Substitutions in an antibody Fv directed at a DUF6591 domain-containing protein

The target was a DUF6591 domain-containing protein from Paratractidigestivibacter sp.

Target sequence: MWESDSLFKVSIESPRELTELTWPTVGPASVVPAPESTMGKTDVNTSDRYCVWIGNTPIKSYSAYVDKLMSAGFNVDYSRSEKWFKAKNAEGYDILAEYLGYDTMYIWVDVPEE

Starting Fv, with heavy (HC) and light (LC) chains each numbered sequentially: VH: EVKLLESGGGLVQPGGSLKLSCAASGFTFSTQHMNWVRQAPGKGLEWIGEIYPTIGFRNYTPSLKDKFIISRDNAKNTLYLQMIKVRSEDTALYYCVRVNRLKSSFESWGQGTLVTVSA VL: QAVVTQESALTTSPGETVTLTCRSSTGADPSLLRANWVQEKPDHLFTGLIGGTSNRIPGVPARFSGSLIGDKAALTITGAQTEDEAIYFCALDYDLVWVFGGGTKLTVL

Modelled complex:
């Protein structure tokens, strides 16, 4: 169970069954650097949106992944907290990366708005 | 046009249970983070919690965690709120809200369904 | 426990600029609280205005803008109109937990 303080408690209802995940080479995820961990589970996968849970990602690895996202061009209109990051790239792809606890992060990428 | 329509409200006695529904249309429901918010009579808004699109990460206001269960049925485009052992302070309008977590915005609101807890 | 504080009421006139504010009790950096602004009109008609501190939700009139002023989030209505008379709620994101303020009743007369 994740405990931070009285207002910031986040509950993952049960451990996700994470399995080997191949990072997509087409669609929204194709412009996003693959995370180091390959243990994951896809939440949303459409032509416009890719959302995924990635395990085996302690907070330091999450932070390093955010650095990798910024180096890959996700540094437009960005905001960064200890546990979440949002930015766009030059093409207008919009990304959110969240650290949810239990060595698990959530990645959300949307294609540019029309 | 985005539409969110809550239902299932009504009169319930303290200690009772009630399950609210929210029918969604006008967007691809299965890709959206959905939320419940309530407003007691003459009061402000209180965020109840959220549910992620397909694999049930649920997050609640900590003081409300054991009072509610948020669930969804993507095949039916329906969001649910199970209320457990209701008390008089649970009397409120209950709103279904589509929140875009990427943009951090409360984008679409339903009309609300009234739950009245009365002895 | 975090408390989100808003003015209880403000009065303005058509054509004037008015600013509503939203303060966190925790002292957290307001840029990291991703403020939301929501309008309530009779009867309990809620419309989202601003998300992520400053991002206008599609379809919202350009006279509404969000910003930071000191330690507060702010909603500014530039050129208020009579239909802007409403209750305005602020919500702050405390690390995945939203907390609403008490709402500001704006009177336009």

All structures and binding outcomes were predicted by computer, and none was measured.

1. Under HC L102G/LC R34S, predicted affinity moved downward. In CDR-H3, L102 had packed against target D94, I95, L96, W108 and D110, whereas glycine only grazed that surface. In CDR-L1, serine gave up most of the contact between R34 and target W84. Lost packing probably explained the decline, although the two substitutions could not be separated.

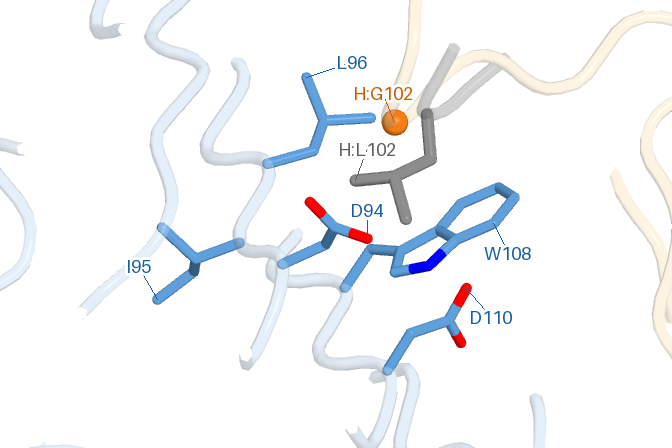
HC L102G, with the old side chain in gray, the new in orange, and target D94, I95, L96, W108 and D110 in blue. The close-ups each come from a single predicted structure, whose polar contacts are dashed; some don't hold up in repeat predictions, and the text doesn't count them.

2. HC L102F was flagged as probably indistinguishable in affinity from the incumbent, still the starting design. Phenylalanine kept target D94 and I95 but exchanged L96, W108 and D110 for K86 and A87. One hydrophobic side chain apparently compensated for the other, and leucine stayed.

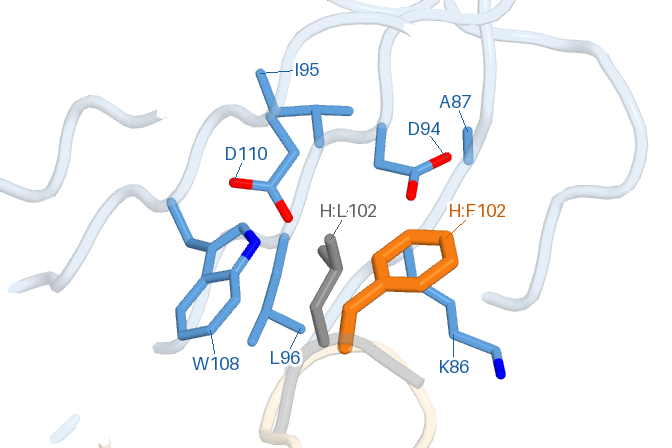
HC L102F with target K86, A87, D94, I95, L96 and W108.

3. Once HC P53K was introduced, the Fv became a much weaker predicted binder. This CDR-H2 proline had rested against target D43 and V44. Lysine formed a salt bridge with D43 but left V44, and HC R101 lost its packing on target W108. The long side chain probably fitted too poorly for the charge pairing to compensate.

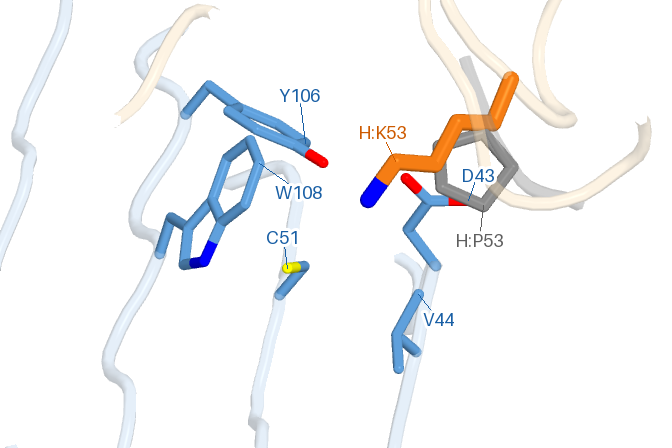
HC P53K with target D43, V44, Y106 and W108.

4. The modelled interaction between the target and the HC P53W variant suffered severely. Tryptophan likewise touched target D43 but not V44, and neighboring HC T54 lost its hydrogen bond to the D43 backbone. Together with round 3, this suggested little room for a large side chain.

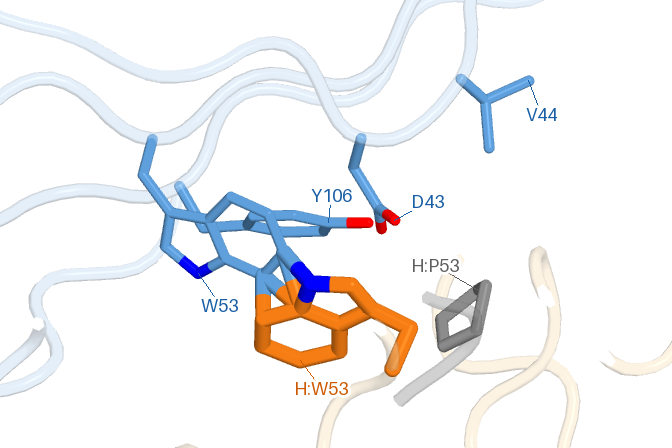
HC P53W with target D43, V44, W53 and Y106.

5. With HC T31N/T54G, computed affinity fell. In CDR-H1, asparagine preserved threonine's packing on target V44 and backbone hydrogen bond to R49. At position 54, glycine retained only a backbone hydrogen bond to target D43, losing the packing and two other hydrogen bonds. Removal of that side chain was the likelier cause.

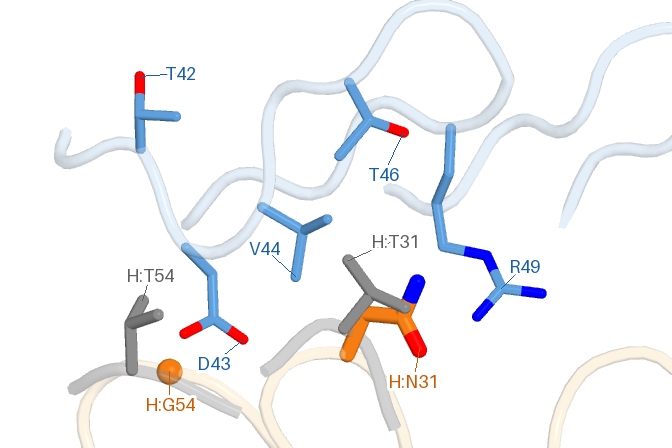
HC T31N/T54G with target D43, V44 and R49.

6. HC F57Q was predicted to bind about as tightly as the incumbent. The CDR-H2 phenylalanine had packed on target I12 and W53. Glutamine kept only W53, while HC I55 gained contact with target D43. The ring appeared dispensable, but the substitution was not retained.

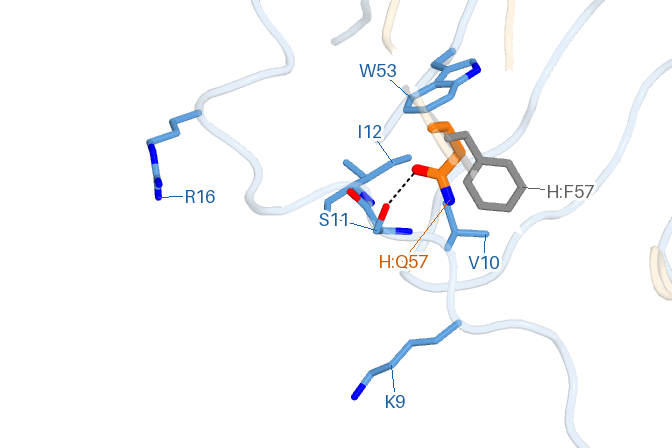
HC F57Q with target I12 and W53.

7. Once LC L96F was introduced, the Fv became a tighter predicted binder. The CDR-L3 leucine had only brushed target E98 and L100, whereas phenylalanine packed against F8, K83, W84 and E98. The larger ring probably filled unused space near two aromatic target residues. This variant became the incumbent.

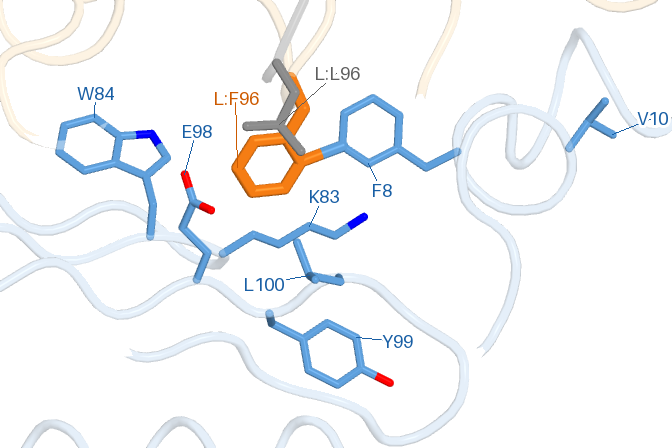
LC L96F with target F8, K83, W84, E98 and L100.

8. The predicted interaction with the HC T31Y/F57R/N100Q variant suffered greatly. Y31 added target T46 to its V44 contact, and Q100 in CDR-H3 remained marginal. R57 kept target W53 and L100 but lost I12 and E13, which F57 reached in this incumbent. The Fv shifted on the target, and HC H33 lost a hydrogen bond to target Y106. Three larger side chains may have disturbed the fit, but none could be singled out.

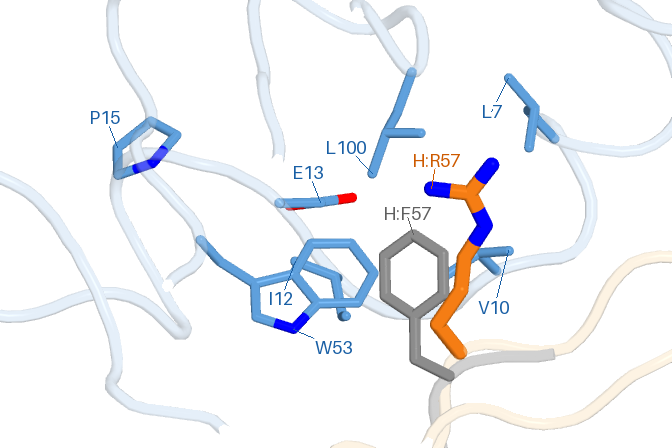
HC F57R with target I12, E13, W53 and L100.

9. Under HC T31N/Y52F/R58K, predicted affinity moved upward. N31 still packed on target V44, and K58, like the arginine, only skimmed S11 and I12. In CDR-H2, F52 gave up tyrosine's hydrogen bond to target E98 but added L100 to its contacts with W53 and Y106. A nonpolar ring may have suited this hydrophobic patch, although its effect was not isolated. All three substitutions were carried forward.

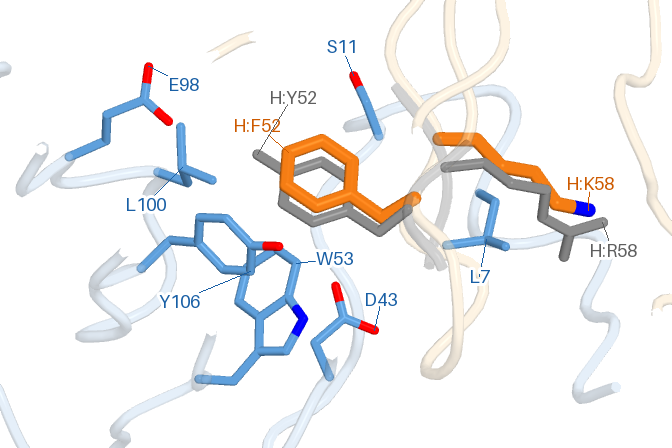
HC Y52F/R58K with target S11, W53, E98, L100 and Y106.

10. HC P53I/G56L/LC L32Q came out as probably equivalent to the incumbent in affinity. I53 packed on target V44, whereas proline in this incumbent contacted D43, and position 56 made no steady contact before or after. In CDR-L1, Q32 traded packing on target W84 for packing and a hydrogen bond at S81, and LC F96 also left W84. Gains and losses may have cancelled, and the incumbent stood.

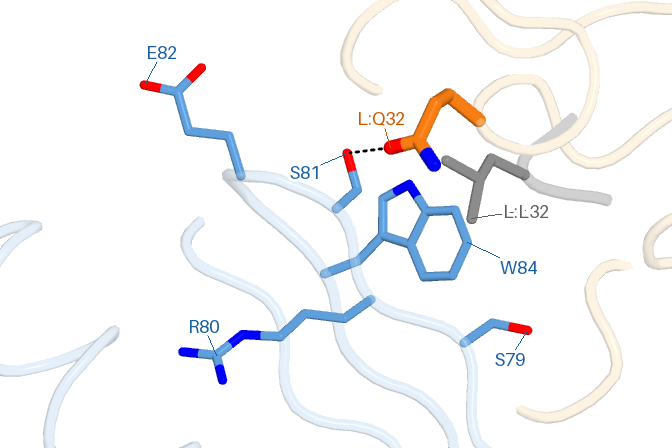
LC L32Q with target S81 and W84.

11. Once HC F57Y was introduced, the Fv was predicted to be neither a tighter nor a weaker binder. Tyrosine kept target I12 and L100, lost W53, and formed no hydrogen bond through its hydroxyl. As in round 6, the position appeared fairly tolerant, and phenylalanine stayed.

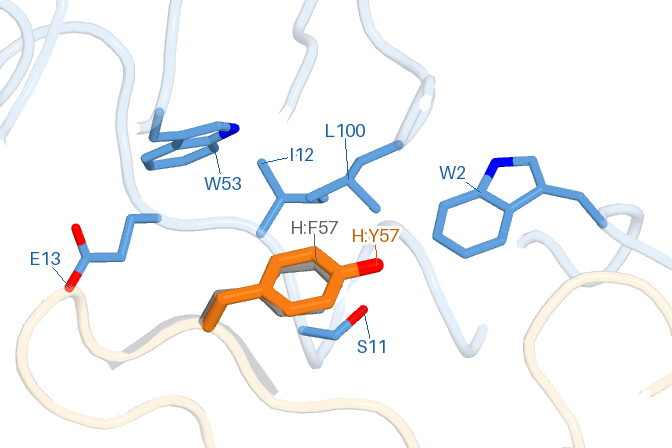
HC F57Y with target I12, W53 and L100.

12. The computed interaction with the HC K58R variant was essentially unaffected. Both residues lay at the margin of target S11 and I12, with arginine also grazing E13. Lysine was kept, but this reversion suggested that the gain in round 9 had come from the other substitutions.

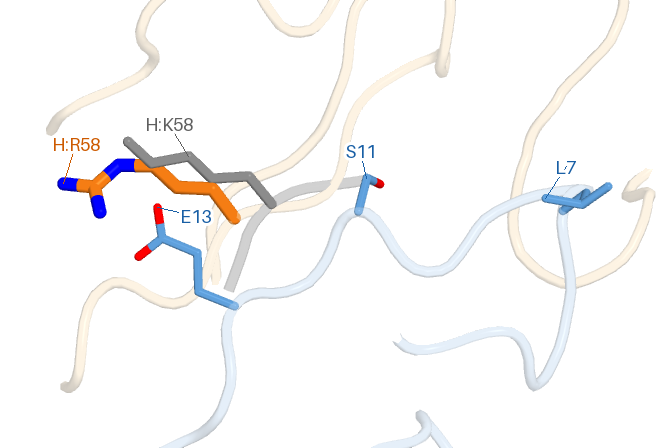
HC K58R with target L7, S11 and E13.

13. Under HC F52Y/N59L/LC D95V, expected affinity declined. Y52 regained the hydrogen bond to target E98 and lost L100. Leucine at HC 59 gave up asparagine's hydrogen bond to target S11. In CDR-L3, V95 replaced a salt bridge to target K83 with packing on W84, which LC L32 no longer contacted. Any of these exchanges could have contributed.

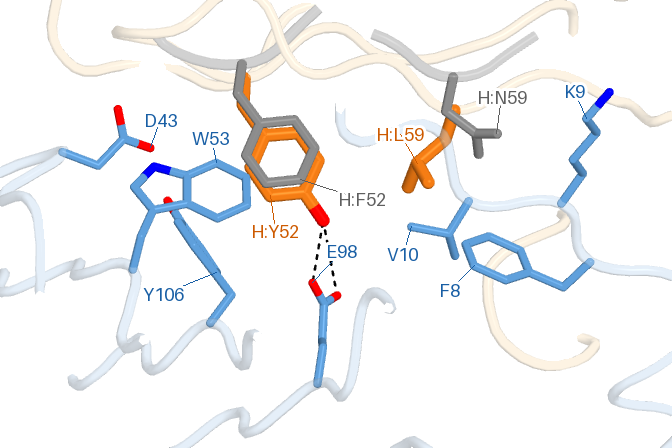
HC F52Y/N59L with target V10, W53, E98 and Y106.

14. HC I55V/LC D95Y was flagged as probably a looser binder than the incumbent. In CDR-H2, V55 kept target K41 and W53 and added contacts with D43. Y95 packed on target D5, F8 and K83 and hydrogen-bonded to the Y99 backbone, but the K83 salt bridge disappeared, as did LC F96 packing on K83. The bridge was also lost in round 13, which suggested, without proving, that the aspartate mattered.

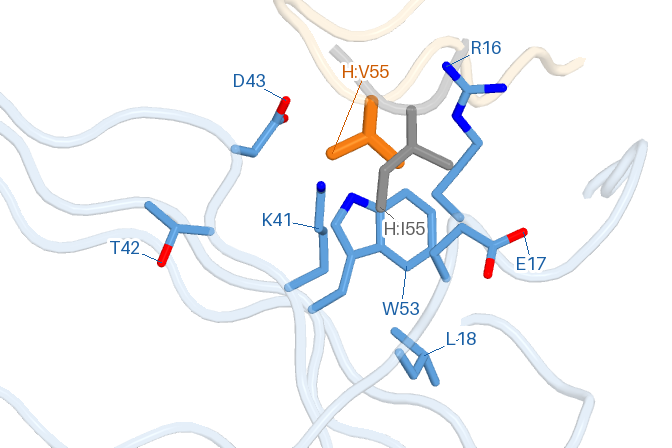
HC I55V with target K41, D43 and W53.

15. Once HC F52W was introduced, the Fv became a weaker predicted binder. Tryptophan contacted the same target residues, W53, L100 and Y106, but the binding orientation changed. HC H33 lost its hydrogen bond to target Y106, and HC L102 left target I95 and L96. The larger ring probably displaced contacts worth more than those gained at target D43 and R49.

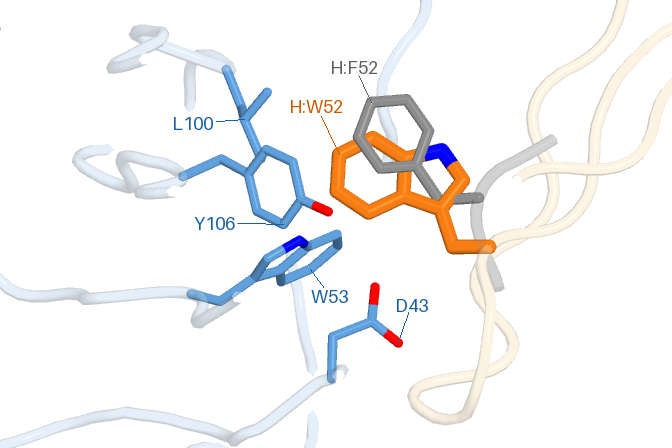
HC F52W with target D43, W53, L100 and Y106.

16. The modelled interaction with the HC T54Q/LC I57V variant benefited. Q54 lost two of threonine's hydrogen bonds to target D43 but kept the one from its own backbone and, unlike glycine in round 5, the packing. LC 57, in CDR-L2, made no steady contact in either form. The Fv shifted, and HC I55 gained a backbone hydrogen bond to target D43 and packing on D43 and Y106, while HC F52 left target W53 and LC F96 left target L100. Reseating of CDR-H2 may have produced the gain, though neither substitution was tested alone. Both were retained.

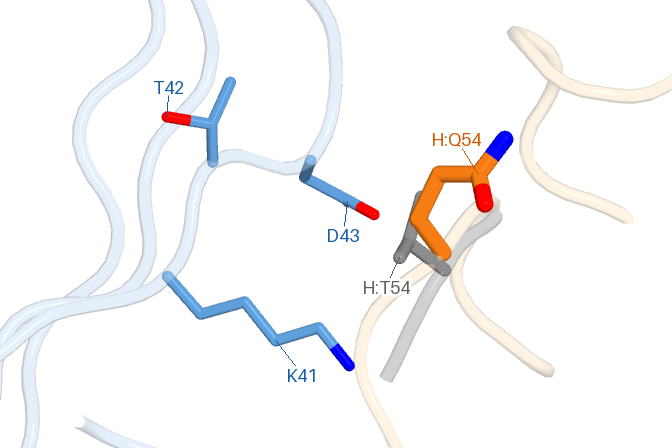
HC T54Q with target K41, T42 and D43.

The best design overall carried HC T31N/Y52F/T54Q/R58K and LC I57V/L96F. It was predicted to bind far better than the starting Fv, with a confidently modelled interface.

Final sequence: VH: EVKLLESGGGLVQPGGSLKLSCAASGFTFSNQHMNWVRQAPGKGLEWIGEIFPQIGFKNYTPSLKDKFIISRDNAKNTLYLQMIKVRSEDTALYYCVRVNRLKSSFESWGQGTLVTVSA VL: QAVVTQESALTTSPGETVTLTCRSSTGADPSLLRANWVQEKPDHLFTGLIGGTSNRVPGVPARFSGSLIGDKAALTITGAQTEDEAIYFCALDYDFVWVFGGGTKLTVL

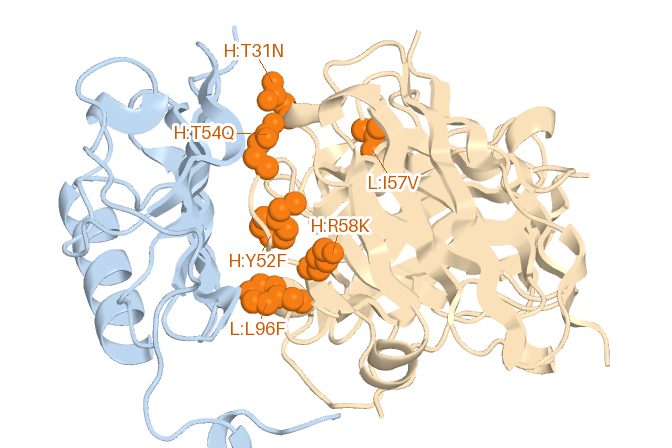
The final complex, with the target in pale blue, the Fv in pale orange and side chains differing from the start as orange spheres.

The predictions favored hydrophobic packing across the target's strands. Phenylalanine at LC 96, against target K83, W84 and E98, gave the only gain traceable to one substitution. Phenylalanine also suited HC 52, against target L100 and Y106, and leucine or phenylalanine suited HC 102, near target D94 and I95. Around target D43 and V44, the models favored a compact residue at HC 53, a side chain that packs at HC 54, and backbone hydrogen bonds from CDR-H2. HC 57 tolerated glutamine or tyrosine, and HC 58 either lysine or arginine.

The final model also held polar contacts whose individual worth went untested: HC H33 with target Y106, HC R101 and LC R34 with target E98, and HC K103 with target D94 and E113. The predictions argued against lysine or tryptophan at HC 53 and tryptophan at HC 52. Less certainly, because the substitutions came in combinations, they disfavored glycine at HC 54 or 102, serine at LC 34, loss of the aspartate at LC 95, and enlarging HC 31, 57 and 100 together.